# Substitutions in an antibody Fv against the mRNA interferase YafO

Target, YafO from Alteromonadales: MEVSVEFSAKLEAGIEQYEFKIKPLQADLEAYFSGIKKPHYLGKDAPFERPEGIESAEVHHLHVFIEGISCLDTWEKSKTSDSYIVYTYGYMNEDAHLVMAIIKDGAHKKCRNHSTMRDFKKIAEEFREKC

Starting Fv, with each chain numbered sequentially: VH: EVKLEESGGGLVQPGGSMKLSCAASGFNILRRHFDWVRQSPEKGLEWVAEIKNIYYNYAIHYAESVKGRFTVSRDDSKSSVYLQMNSLRAEDTGIYYCSGSKMQYWGQGTLVTVSA VL: QVVLTQSPGIMSASPGEKVTITCSASSSVSYFYWFQQKPGTSPKLWIYSTSKLASGVPARFRGSGSGTSYSLTISRMEAEDAATYYCQQSSDKTATFGGGTKLEIK

All structures and binding effects here were predicted by computation, and none is an experimental finding.

## 1. Heavy Ser101Tyr and light Tyr48Ile

With heavy Ser101Tyr and light Tyr48Ile, the variant's predicted grip on the target was looser than before. In CDR-H3, heavy Tyr101 traded serine's hydrogen bond to target Glu94 for bonds to Asn93 and Asp95, plus some packing. Light Tyr48, a framework residue, had lain against target Tyr91 and Met92, whereas isoleucine reached only Met92. The salt bridge from light Lys52 to target Glu129 also disappeared. Neither substitution was kept.

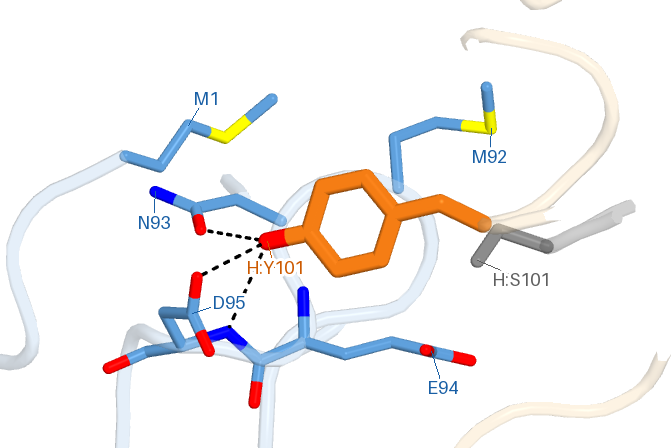
Heavy Ser101Tyr near target Asn93, Glu94 and Asp95, with the old side chain gray, the new one orange and target residues blue. Each close-up shows one of several predicted models, with close polar atoms joined by dashes; only those that persist from model to model count as bonds in the text.

## 2. Heavy Tyr55Pro

With heavy Tyr55Pro, affinity was predicted to increase. Proline in CDR-H2 rested against target Asp45, as tyrosine had. Heavy Arg31 left target Tyr89 but gained a salt bridge to Asp45 and packing with Phe33, while heavy Asn28 settled against target Ser34. The compact, rigid proline may have let these neighbors approach more favorably. This variant became the running best.

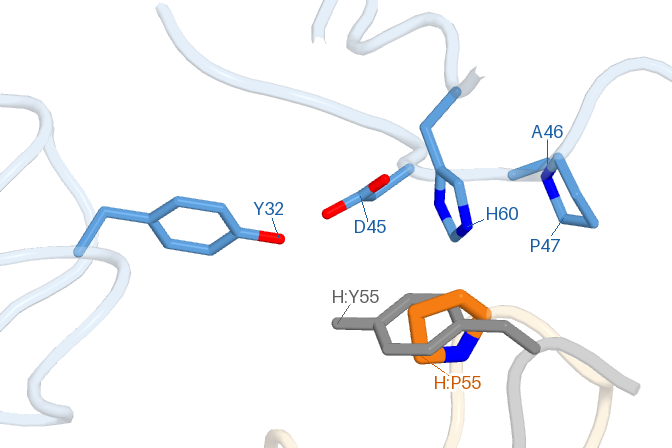
Heavy Tyr55Pro beside target Asp45, Ala46 and Pro47.

## 3. Heavy Asn28Ser

The computed effect of heavy Asn28Ser, judged against the running best, was about neutral. Asparagine in CDR-H1 had hydrogen-bonded to the backbone of target Phe33 and Ser34, while the shorter serine only grazed Ser34 and Gly35. Those bonds apparently added little, or new packing between heavy Leu30 and target Gly35 offset their loss. Asn28 was retained.

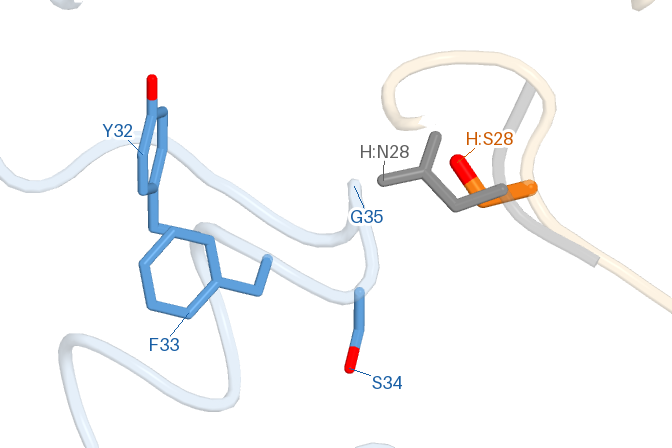
Heavy Asn28Ser near target Phe33, Ser34 and Gly35.

## 4. Light Tyr48Leu

The binder was changed by light Tyr48Leu, and predicted binding was impaired. Leucine kept contact with target Met92 but not Tyr91, and light Lys52 again lost its salt bridge to target Glu129. Hydrophobicity alone seemed insufficient here, perhaps because a branched side chain lacks the reach and flat face of a ring. The substitution was discarded.

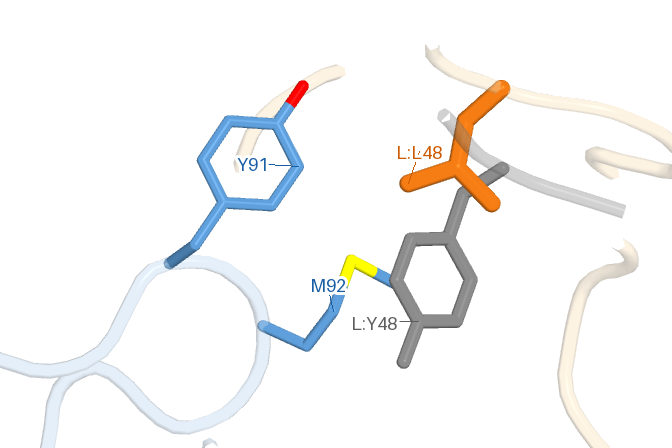
Light Tyr48Leu beside target Tyr91 and Met92.

## 5. Heavy Pro55Gln and light Tyr48Asn

Put simply, heavy Pro55Gln with light Tyr48Asn made the modelled binder stick less tightly. Heavy Gln55 formed hydrogen bonds to target Asp45, His60 and Tyr87, but heavy Arg31 lost its own links to Asp45 and Tyr87, suggesting competition for the same partners. Light Asn48 no longer reached target Tyr91. Either substitution could have contributed, and both were dropped.

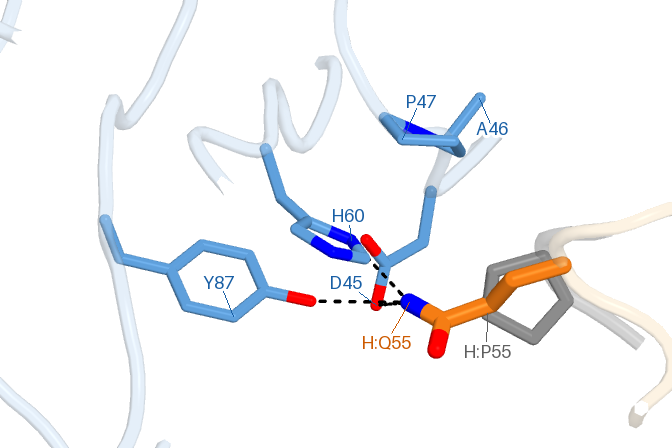
Heavy Pro55Gln among target Asp45, His60 and Tyr87.

## 6. Light Tyr48Asn

The light Tyr48Asn change, made alone, hurt predicted binding. The small amide still met target Met92, and packing against Tyr91 was the only evident loss. Because the light Lys52 salt bridge survived this time, the missing ring contact was the likelier common cause of the setbacks at this position. Tyr48 stayed.

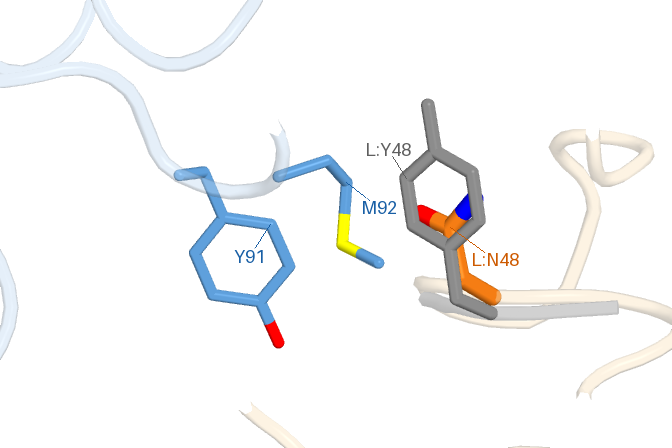
Light Tyr48Asn beside target Tyr91 and Met92.

## 7. Heavy Arg32Asp, heavy Tyr56Ile and light Tyr48Phe

With heavy Arg32Asp, heavy Tyr56Ile and light Tyr48Phe, the predicted grip was far looser than before. The variant could not be placed reliably on the target, so its contacts were unknown. In the running best, heavy Arg32 of CDR-H1 formed salt bridges with target Glu94 and Asp95, which an aspartate would be expected to repel. Heavy Tyr56 of CDR-H2 lay against target Pro47 and His60 and hydrogen-bonded to Glu58, a bond that isoleucine's side chain cannot make. The individual costs could not be separated, and nothing was kept.

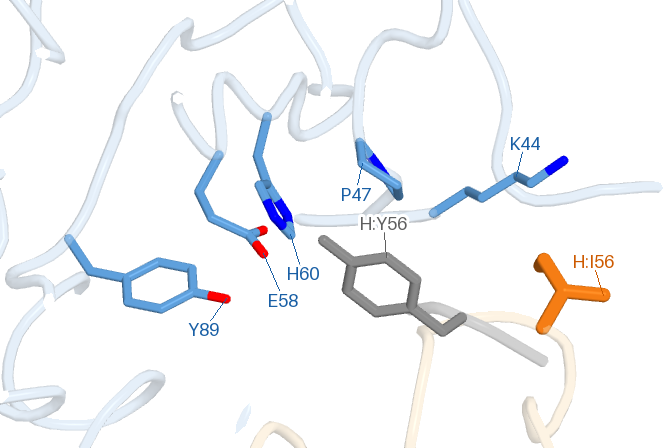
Heavy Tyr56Ile near target Pro47, Glu58 and His60, with the variant laid onto the earlier design's pose.

## 8. Heavy Tyr56Ser and light Tyr48His

With heavy Tyr56Ser and light Tyr48His, affinity was predicted to decrease sharply. Heavy Ser56 still hydrogen-bonded to target Glu58 but lost the packing against Pro47 and His60, and light His48 met target Met92 without reaching Tyr91. Heavy Lys52 gained a salt bridge to target Glu58, while heavy Arg31 lost its bridge to Asp45. New polar contacts apparently could not make up for the losses, and the pair was rejected.

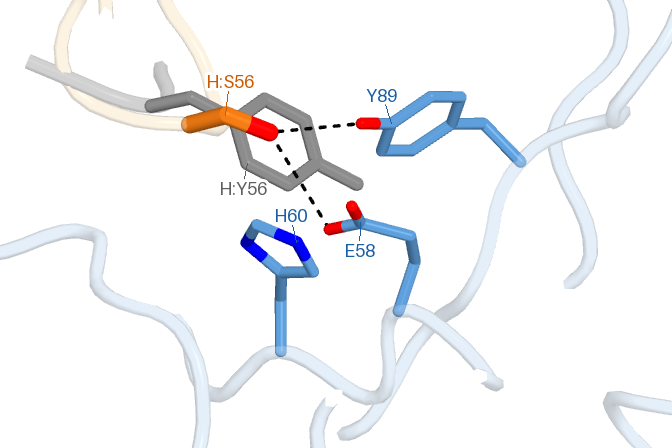
Heavy Tyr56Ser near target Glu58, His60 and Tyr89, with the old binder laid onto the new pose.

## 9. Heavy Leu30Gly, light Tyr31Glu and light Ala54Met

The computed effect of heavy Leu30Gly, light Tyr31Glu and light Ala54Met was an improvement on the running best. In CDR-L1, light Glu31 packed against target Tyr91 as tyrosine had, and added a hydrogen bond to it. In CDR-L2, light Met54 reached target Met92, where alanine had made no lasting contact. Heavy Gly30 gave up only a glancing contact with target Gly35. Fuller coverage of Tyr91 and Met92 plausibly explained the gain, although no substitution was tested alone. All three were carried forward.

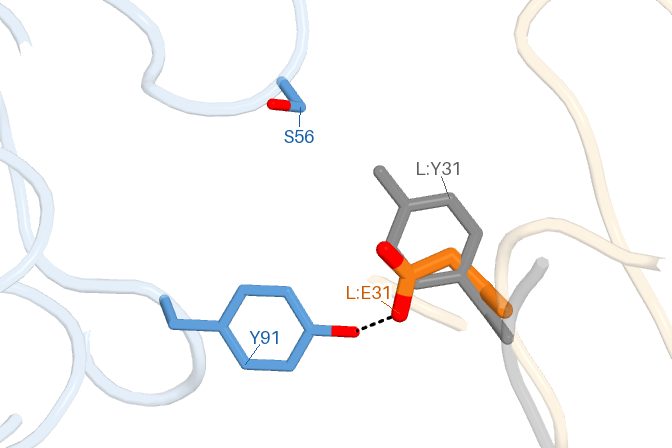
Light Tyr31Glu near target Ser56 and Tyr91.

## 10. Heavy Ile54Lys and light Ser51Asn

The binder was changed by heavy Ile54Lys and light Ser51Asn, and predicted binding was enhanced. Neither position, in CDR-H2 and CDR-L2 respectively, made lasting contact with the target before or after, so the contacts did not explain the gain. An indirect effect on charge or loop shape was possible. Both substitutions entered the running best.

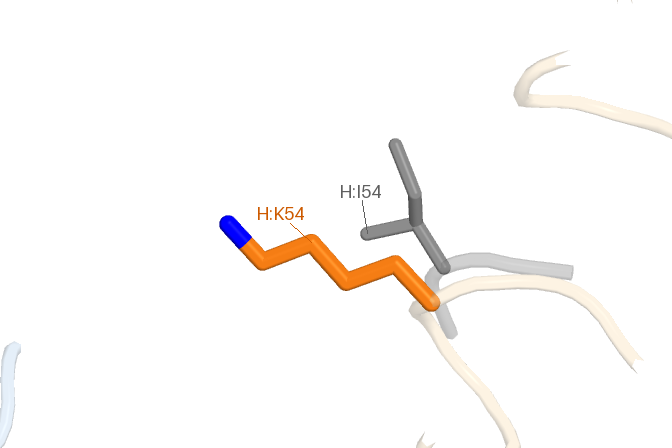
Heavy Ile54Lys, with no target residue close enough to be drawn.

## 11. Heavy Tyr56Phe and light Glu31Gln

Heavy Tyr56Phe with light Glu31Gln made the modelled binder stick less tightly. Heavy Phe56 preserved the packing against target Pro47 and His60 but, lacking a hydroxyl, lost the hydrogen bond to Glu58. Light Gln31 still bonded to target Tyr91. The missing hydroxyl was the visible suspect, though removing glutamate's charge might also have mattered. Neither was adopted.

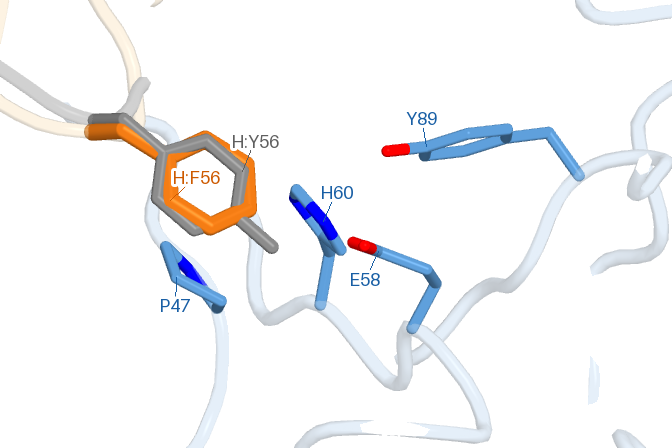
Heavy Tyr56Phe near target Pro47, Glu58 and His60.

## 12. Heavy Gly26Leu, Arg32Tyr and Ser101Asn

The combined heavy Gly26Leu, Arg32Tyr and Ser101Asn change hurt predicted binding severely. Heavy Tyr32 offered a hydrogen bond to target Asp95 in place of arginine's salt bridges, and heavy Asn101 lost serine's bond to target Glu94. Heavy Leu26 made no lasting contact, where glycine had brushed target Met1. Heavy Arg31 turned to target Asp95, abandoning Asp45 and Tyr87. Weaker pairing with the acidic loop probably disturbed the wider interface, and all three were discarded.

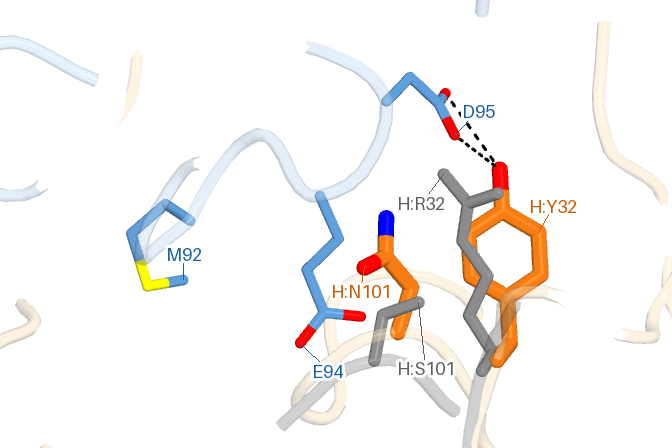
Heavy Arg32Tyr and Ser101Asn near target Met92, Glu94 and Asp95.

## 13. Heavy Arg32Asn, light Tyr48Arg and light Ser49Met

With heavy Arg32Asn, light Tyr48Arg and light Ser49Met, the predicted grip was much looser than before. No trustworthy bound arrangement emerged. The variant had removed both the positive charge facing target Glu94 and Asp95 and the ring against target Tyr91 and Met92, while enlarging a CDR-L2 residue that had only skimmed Tyr91. Any of these could have contributed, and the running best stood.

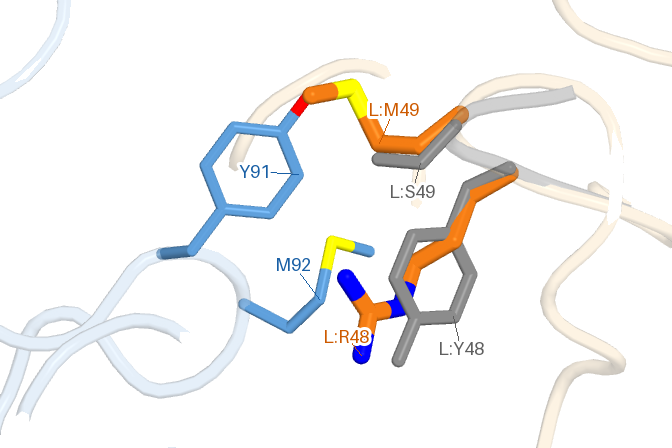
Light Tyr48Arg and Ser49Met near target Tyr91 and Met92, with the variant laid onto the earlier design's pose.

## 14. Light Tyr33Leu

With light Tyr33Leu, affinity was predicted to stay about the same. The CDR-L1 tyrosine had hydrogen-bonded to target Tyr91, and leucine made no lasting contact. That bond seemed dispensable, perhaps because light Glu31 also bonded to Tyr91. Tyr33 was retained.

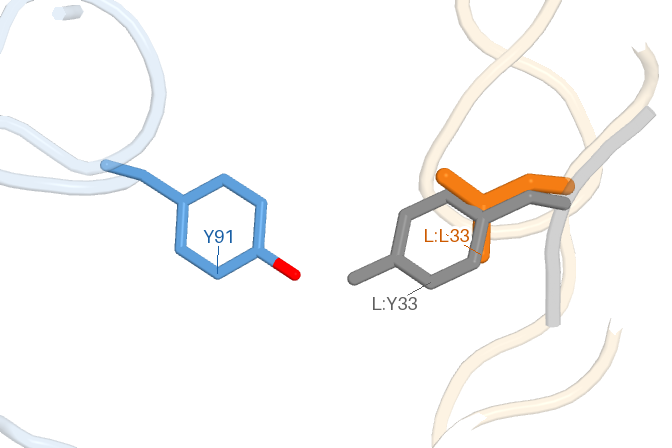
Light Tyr33Leu beside target Tyr91.

## 15. Heavy Tyr56Asn

The computed effect of heavy Tyr56Asn, judged against the running best, was a large reduction in binding. Asparagine hydrogen-bonded to target Glu58 and Tyr89, but packing against Pro47 and His60 vanished, and heavy Pro55 came away from target Asp45. Together with the serine and phenylalanine variants, this suggested that the site needed the ring, and probably its hydroxyl too. Tyr56 stayed.

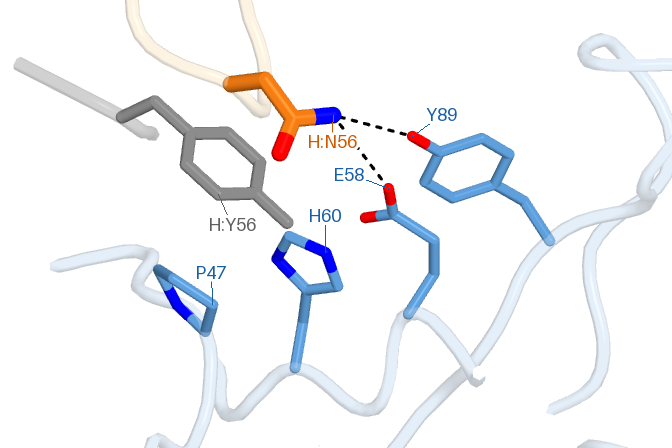
Heavy Tyr56Asn near target Pro47, Glu58, His60 and Tyr89.

## 16. Heavy Arg32Tyr and Pro55Ala

The binder was changed by heavy Arg32Tyr and Pro55Ala, and predicted binding was impaired. Heavy Tyr32 packed against target Met1 and Glu94 and hydrogen-bonded to Asp95, but a neutral ring could not replace the salt bridges. Heavy Ala55 only brushed target Asp45 and its neighbors. Both losses may have counted, and neither substitution was kept.

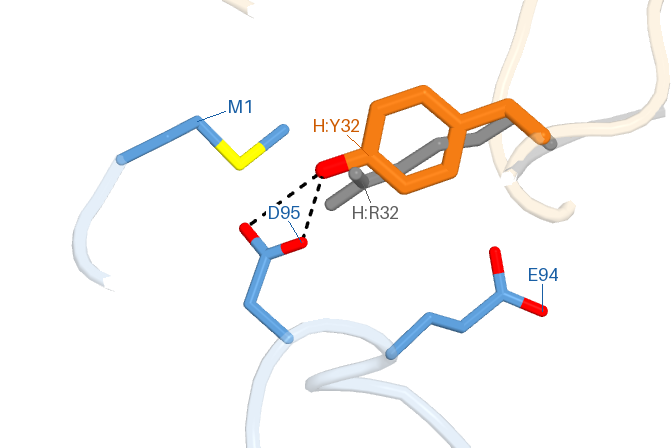
Heavy Arg32Tyr near target Met1, Glu94 and Asp95.

## The final design and what the target favored

The overall best was variant 10, carrying heavy Leu30Gly, Ile54Lys and Tyr55Pro with light Tyr31Glu, Ser51Asn and Ala54Met. It was predicted to bind far better than the starting design, through a confidently modelled interface.

Final Fv: VH: EVKLEESGGGLVQPGGSMKLSCAASGFNIGRRHFDWVRQSPEKGLEWVAEIKNKPYNYAIHYAESVKGRFTVSRDDSKSSVYLQMNSLRAEDTGIYYCSGSKMQYWGQGTLVTVSA VL: QVVLTQSPGIMSASPGEKVTITCSASSSVSEFYWFQQKPGTSPKLWIYSTNKLMSGVPARFRGSGSGTSYSLTISRMEAEDAATYYCQQSSDKTATFGGGTKLEIK

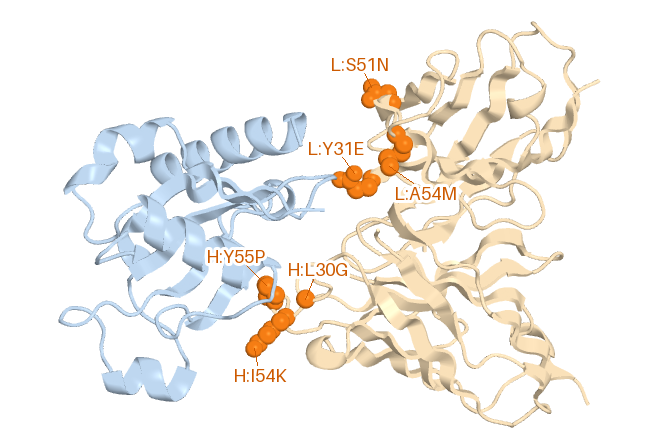
The final complex, with the target pale blue, the binder pale orange and side chains that differ from the start as orange spheres.

The predictions favored close packing around target Tyr91 and Met92, above all by tyrosine at light 48, supported by heavy Lys102 and Gln104. Glutamate at light 31 and methionine at light 54 suited this patch as part of a combined gain. Target Glu94 and Asp95 appeared to want positive charge, supplied by heavy Arg32 and Lys102, with heavy Ser101 bonding to Glu94. Every variant that replaced Arg32 fared worse, though each carried other substitutions. Around target Pro47, Glu58 and His60, the predictions favored tyrosine at heavy 56, with proline at heavy 55 and heavy Arg31 pairing with target Asp45.

Heavy 28 and light 33 each tolerated the substitution tried. The changes to avoid, on these predictions, were aliphatic or small polar residues at light 48, loss of charge at heavy 32, and trading the ring at heavy 56 for extra hydrogen bonds.